Substitutions in a nanobody against a YdhG-like protein

The target is a YdhG-like domain-containing protein: MALSKHIHNPESVTAFIQNLAPEFALLITAVRQTILNADPRIGEHIKWNAPSFFYIGALPAFDAKTYQRDLLVIHTQKDIALLIFPTGDRIPDSRGILEGNYTDGRRMITIHNMQELQEKAKDLQALIQLWIQEITAKL

The starting nanobody, numbered sequentially rather than by an antibody scheme: QVQLVESGGGLVQAGGSLRLSCAASGFTISTVNQYWYRQAPGKEREWVAAIGPINGKTEYADSVKGRFTISRDNAKNTVYLQMNSLKPEDTAVYYCYVYYFDEYWGQGTQVTVSA

Here is the predicted structure of the unmutated complex.
């Protein structure tokens, strides 16, 4: 039984962003920076055909359908940064920034522009840090 | 412009120690994550250690925990990797890496650990 892990591939995320419209690419680049800076244990690659972020450390083997390692994916449709957290329901959200109430556990944060990113950045980073605490509590 | 310059590599016997340095310019190291990676001949580049801007959080690959320590000196804008109890399998080119609105890799410094 192999340890569950994803391969950190920043070059693939950079290539994805380079194909976006220039103004939108600036927003996605800033969102990317904000996510990575939340904790050095956050890695990045392409999953679901989009920039995706995950925990790089060791975790026990788990069913891939539970998405235990996956933090979020950035959907880029309509030139909006839609951050989708596959297991967002596991994160204590005392500041109320997570959107949606889907029964499969997914939650979202919508970021339309740089001003909105600036307003949400600290709460986003705190949420990411709480997510890491949740997934590493058993270690 | 952002630059990363590694130094401190060399030849060392098993059980020995080396300290690697990564001198950074063009950004302030306390504002972003810094990483050490390594690449052994014929192998893919692998993550070794990281230090973050928030709370100075450090993390290590399992293969180096307890032996390697990442640290930084903000006054010198420099990140270090202290490598103790070195083993032949630690032989690799060591790279520092940062994401600061783009990817930046240093040129690498060779570490060779002889039996």
């Amino acid at each position: 039984m192999a340890l569950s892990k994803h391969i950190h591939n920043p070059e693939s995320v950079t290539a994805f962003i380079q194909n976006l419209a220039p103004e939108f690419a600036l927003l996605i680049t800033a969102v990317r920076q904000t996510i990575l800076n939340a904790d050095p244990r956050i890695g990045e690659h392409i999953k679901w055909n989009a920039p995706s972020f995950f925990y790089i450390g060791a975790l026990p083997a788990f069913d891939a359908k539970t998405y235990q390692r996956d933090l979020l994916v950035i959907h880029t449709q309509k030139d909006i940064a839609l951050l989708i957290f596959p297991t967002g329901d596991r994160i204590p959200d005392s500041r109320g920034i997570l959107e949606g109430n889907y029964t499969d556990g997914r939650r979202m944060i919508t970021i339309h522009n740089m001003q909105e990113l600036q307003e949400k950045a600290k709460d986003l980073q705190a949420l990411i840090q709480l997510w890491i605490q949740e997934i590493t509590a058993k270690l | 412009q952002v630059q990363l310059v590694e130094s401190g590599g060399g030849l060392v016997q098993a059980g020995g120690s080396l300290r690697l340095s990564c001198a950074a310019s063009g950004f302030t190291i306390s504002t972003v994550n810094q990483y050490w990676y390594r690449q052994a001949p014929g192998k893919e580049r692998e993550w070794v250690a990281a230090i973050g801007p928030i709370n100075g959080k450090t993390e290590y690959a399992d293969s180096v925990k307890g032996r390697f320590t990442i640290s930084r000196d903000n006054a010198k804008n420099t990140v270090y990797l202290q490598m103790n109890s070195l083993k032949p399998e630690d032989t690799a080119v060591y790279y520092c890496y940062v994401y600061y609105f783009d990817e930046y890799w240093g040129q690498g410094t060779q570490v060779t650990v002889s039996a």

All structures and binding changes here are computed predictions, not measurements.

What happens to binding when the nanobody takes Y99→Q and E103→F together? It is predicted to drop sharply, so the starting design remains the parent, the best so far on which the next is built. In CDR3, Y99 lies against target R32, Q33 and L36 and hydrogen-bonds to R32, while E103 hydrogen-bonds to target T14 and the backbone of E11. The variant cannot be placed reliably on the target, and either substitution could be responsible.

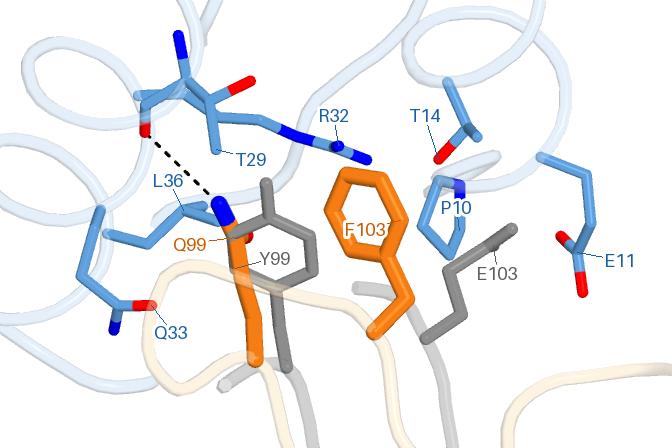
Y99→Q and E103→F, with old side chains gray, new ones orange, and target residues, including E11, T14, R32 and Q33, blue. Dashes in these pictures mark polar contacts in a single prediction; only those that persist from model to model count as bonds in the text.

How does the P53→V design compare with the parent in affinity? It is predicted to outperform it, and becomes the new parent. Proline and valine both rest against target N37 from CDR2, so the contacts do not explain the gain. Removing proline's backbone constraint may let the loop settle better.

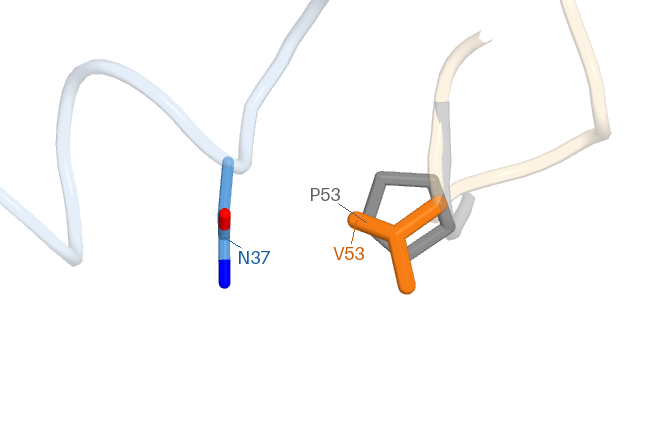
P53→V beside target N37.

Is binding preserved, improved or reduced by Y99→E? Greatly reduced, the model predicts, and Y99 stays. No dependable bound arrangement emerges. Glutamate might seem a natural partner for target R32, but a charged group is probably a poor replacement for a ring that also covers Q33 and the nonpolar L36.

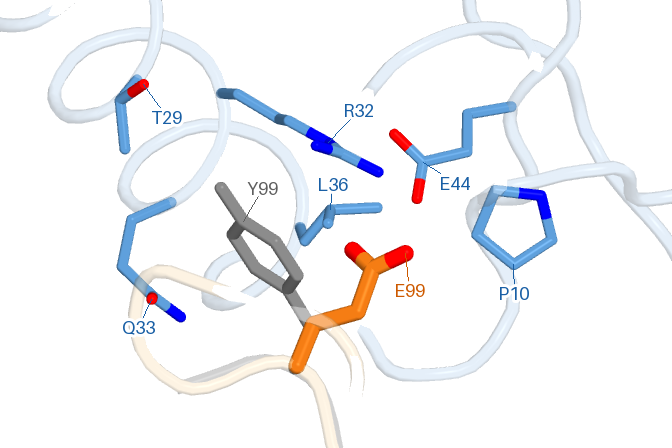
Y99→E, laid onto the parent's pose, near target R32, Q33 and L36.

Is the N33→S design a weaker or stronger partner for the target? Much weaker, by prediction, and it is dropped. N33 in CDR1 hydrogen-bonds to the backbone of target L36 and sits against P40. With serine, the nanobody's placement becomes uncertain, perhaps because the shorter side chain cannot reach that backbone.

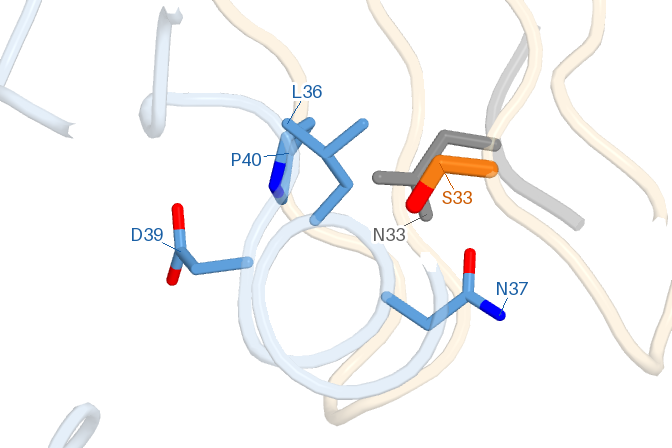
N33→S near target L36, N37 and P40.

Is Y99→I a gain-of-affinity substitution? No, it reduces predicted affinity, and the parent stands. Isoleucine still touches target R32 and L36, and its backbone keeps a hydrogen bond to Q33, but the packing against Q33 and the hydrogen bond to R32 are gone. A branched nonpolar side chain seems to do only part of the ring's job.

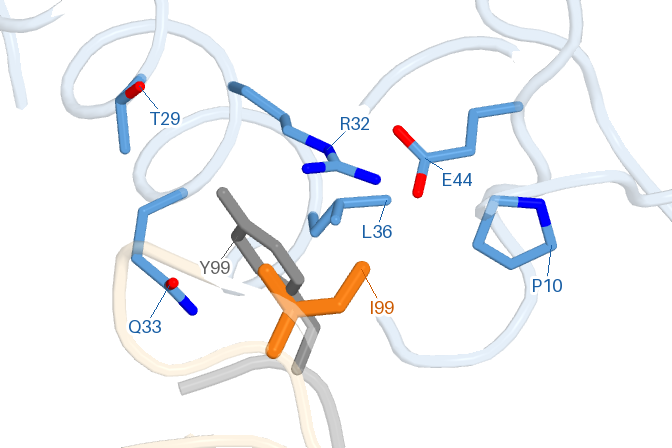
Y99→I near target R32, Q33 and L36.

Is the nanobody improved by Y35→K? It appears not; modelled binding worsens, and Y35 stays. This CDR1 tyrosine only grazes target P40 and I42, yet the lysine design has no well-defined position on the target. A charge may be unwelcome beside those nonpolar residues.

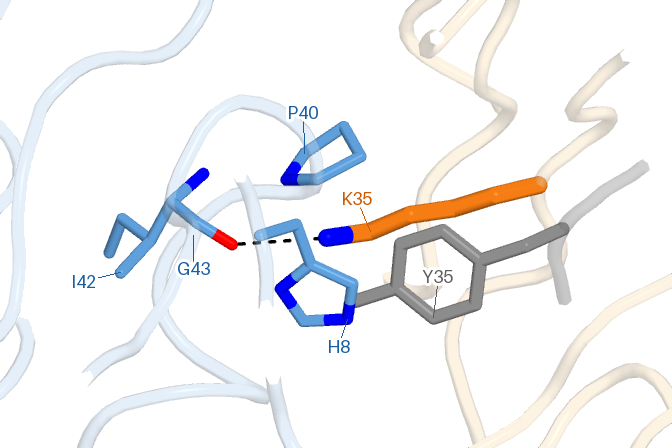
Y35→K near target H8, P40 and I42.

What does D102→N do to binding? Predicted binding goes up, and this design becomes the parent. Both side chains merely brush target T14 from CDR3. The changes lie elsewhere: nanobody W105 gains a hydrogen bond to target E11, while nanobody E103 loses its bond to the E11 backbone. Shedding a negative charge may help, since neighboring E103 already sits close to the acidic E11.

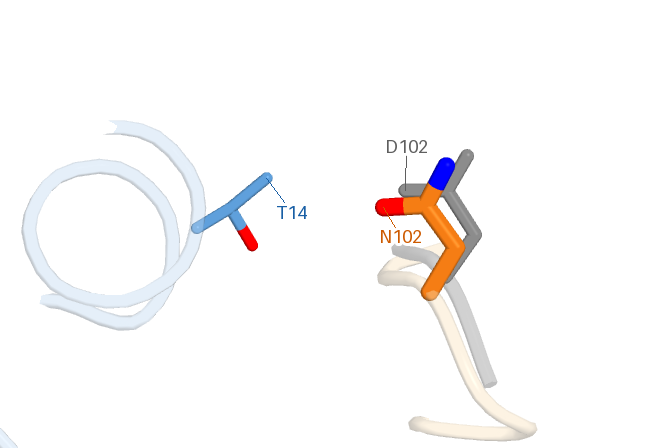
D102→N beside target T14.

How does the F101→L design measure up to the parent? It matches it closely in predicted affinity, and F101 is retained. In CDR3, leucine gives up packing against target Q33 but keeps the contact with T29 and the hydrogen bond from its own backbone to Q33. The aromatic ring therefore seems dispensable here.

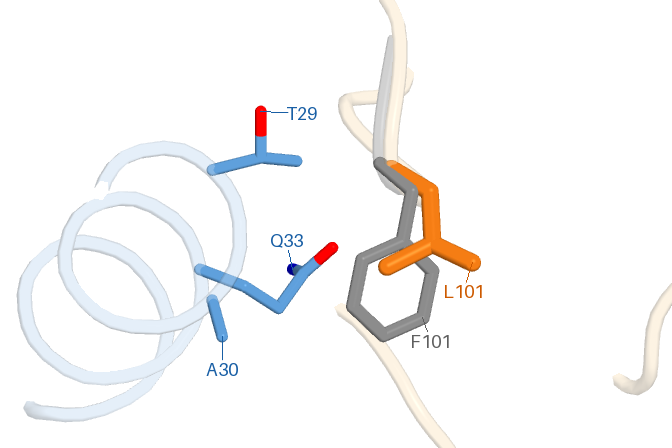
F101→L near target T29, A30 and Q33.

Does G52→T preserve, improve or reduce binding? It reduces computed binding severely, and is discarded. G52 in CDR2 makes only glancing contact with target P40, and the threonine design yields no reliable complex. There may be no room for a side chain, or the loop may need a backbone shape that glycine adopts more easily.

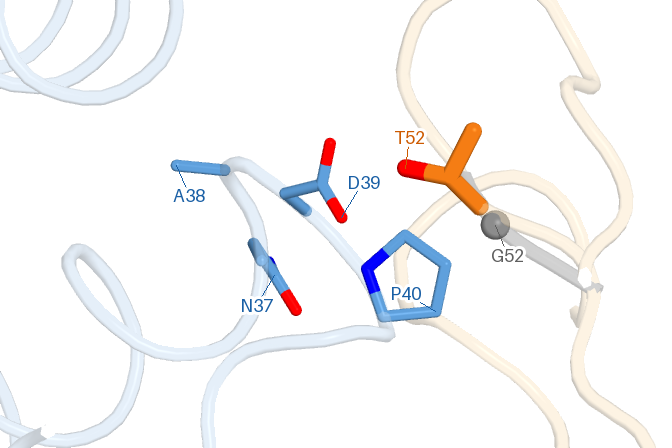
G52→T near target N37, A38, D39 and P40.

Do V32→N and E59→D together make a weaker or stronger partner? A far weaker one, the prediction says, and neither is kept. Position 32 in CDR1 skims target Q33 and N37 before and after. In CDR2, D59 still touches target R41 but loses the salt bridge that E59 made, although nanobody E103 regains its bond to the target E11 backbone. Aspartate's shorter reach is a plausible cause, but a cost from N32 cannot be excluded.

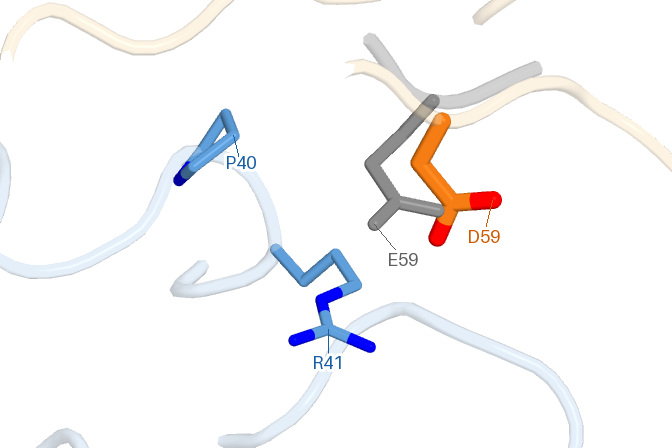
E59→D near target P40 and R41.

Does K57→R bring a gain in affinity? No, predicted affinity is essentially unchanged, and K57 stays. Arginine at this CDR2 position adds packing against target R41, and nanobody E103 recovers its bond to the target E11 backbone. Either side chain puts a positive charge near R41, which may limit the value of extra contact.

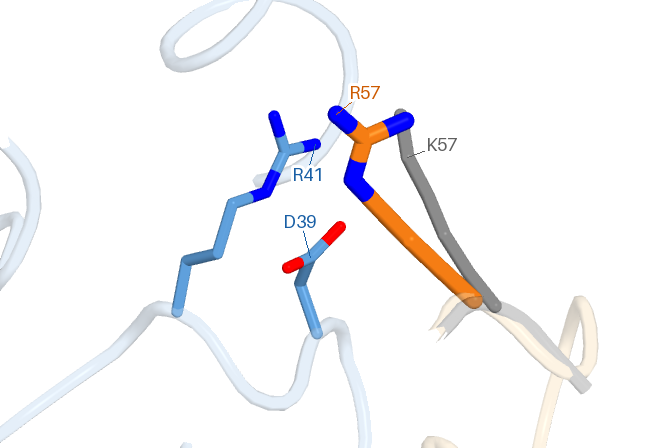
K57→R near target D39 and R41.

Is the nanobody improved by Y99→W with N102→L? It appears not; predicted binding worsens greatly, and the parent is unchanged. The model finds no convincing way to seat this design. Tryptophan may be too bulky where Y99 meets target R32, Q33 and L36, but leucine also replaces a polar residue near target T14, and the two effects cannot be separated.

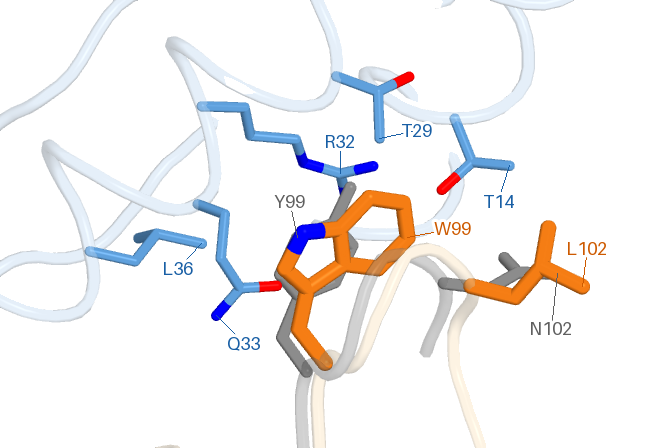
Y99→W and N102→L near target T14, R32, Q33 and L36.

What happens to binding with G56→D and Y99→F? It is predicted to rise substantially, and both pass into the new parent. F99 keeps the packing against target R32, Q33 and L36 and its backbone bond to Q33, so the lost hydroxyl bond to R32 seems unnecessary. D56 in CDR2, like the glycine before it, makes no lasting target contact.

Elsewhere, nanobody Y97 now touches and hydrogen-bonds to target H8, while nanobody Y37 loses its bond to that histidine. Nanobody E44 gains contact with target I7, and nanobody E103 stops packing against target T14. Phenylalanine may permit a better overall fit, but neither substitution is tested alone.

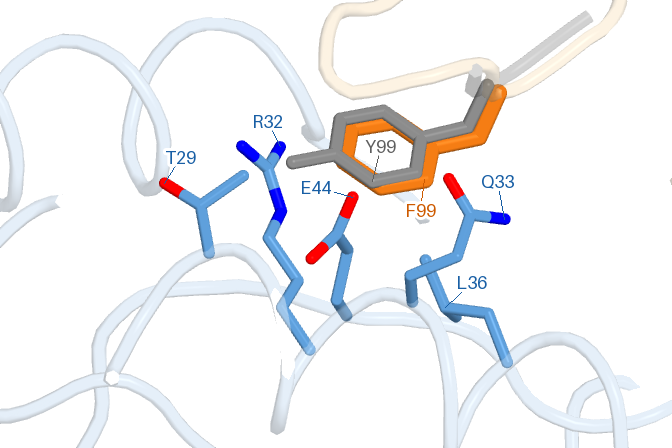
Y99→F near target R32, Q33 and L36.

How does a design with Y35→L and T58→P compare with the parent? It comes out ahead in predicted affinity, and both are carried forward. L35 rests against target P40, as Y35 does in the parent, and position 58 in CDR2 has no persistent target contact either way. In the nanobody framework, W47 gains contacts with target R41 and G57, and W105 with target H8. Nanobody K57 is no longer close to the like charge of R41, while nanobody I54 loses contact with target A38. The benefit may come from this resettling, which cannot be assigned to either substitution.

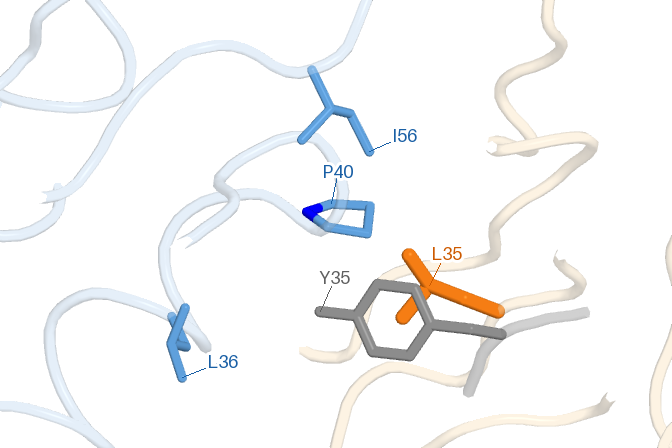
Y35→L near target L36, P40 and I56.

Is binding preserved, improved or reduced after N33→F and F101→Y? Heavily reduced in the model, so both are rejected. No trustworthy pose is found. Phenylalanine cannot make the side-chain hydrogen bond from N33 to the target L36 backbone, whereas tyrosine could in principle keep the bond from F101's backbone to target Q33. Given the earlier serine result, position 33 is the likelier cause, though the pair does not prove it.

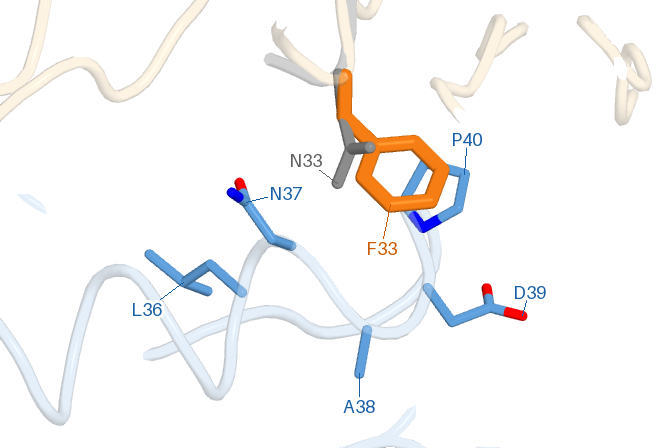
N33→F, laid onto the parent's pose, near target L36, N37 and P40.

The best design carries Y35→L, P53→V, G56→D, T58→P, Y99→F and D102→N, and is predicted to bind far better than the start, with a confidently modelled interface.

Its sequence is: QVQLVESGGGLVQAGGSLRLSCAASGFTISTVNQLWYRQAPGKEREWVAAIGVINDKPEYADSVKGRFTISRDNAKNTVYLQMNSLKPEDTAVYYCYVFYFNEYWGQGTQVTVSA

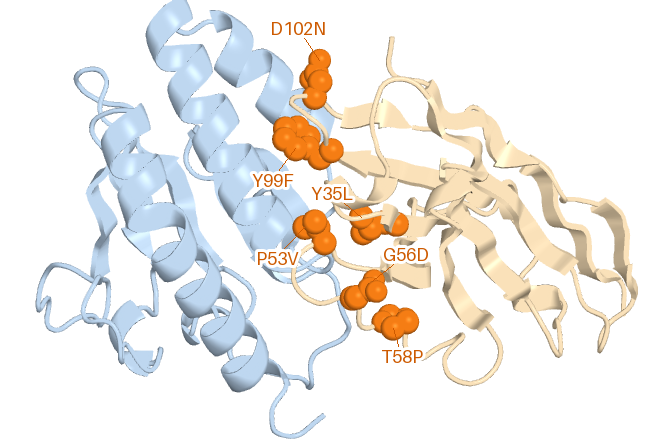
The final complex, with the target pale blue, the nanobody pale orange, and side chains that differ from the start as orange spheres.

The predictions favor a binder that lays a single aromatic ring at position 99 across the target helix bearing R32, Q33 and L36. Phenylalanine appears in the best design; glutamate and isoleucine do worse than tyrosine, as do the paired designs containing glutamine or tryptophan. Around target P40, they favor asparagine at 33 to reach the L36 backbone, glycine at 52, and leucine or tyrosine over lysine at 35. Valine at 53 is preferred to proline against target N37, and glutamate at 59 supplies a salt bridge to target R41 that the aspartate design lacks.

Nanobody Y37, Y97 and W105 gather around target H8, W47 covers target R41, I56 and G57, and E103 hydrogen-bonds to target T14 and forms a salt bridge with R32, though none of these is tested alone. Neutral asparagine is favored over aspartate at 102, while 101 tolerates leucine and 57 tolerates arginine. The changes the predictions most clearly discourage are a negative charge at 99, a shortened side chain at 33 and added bulk at 52.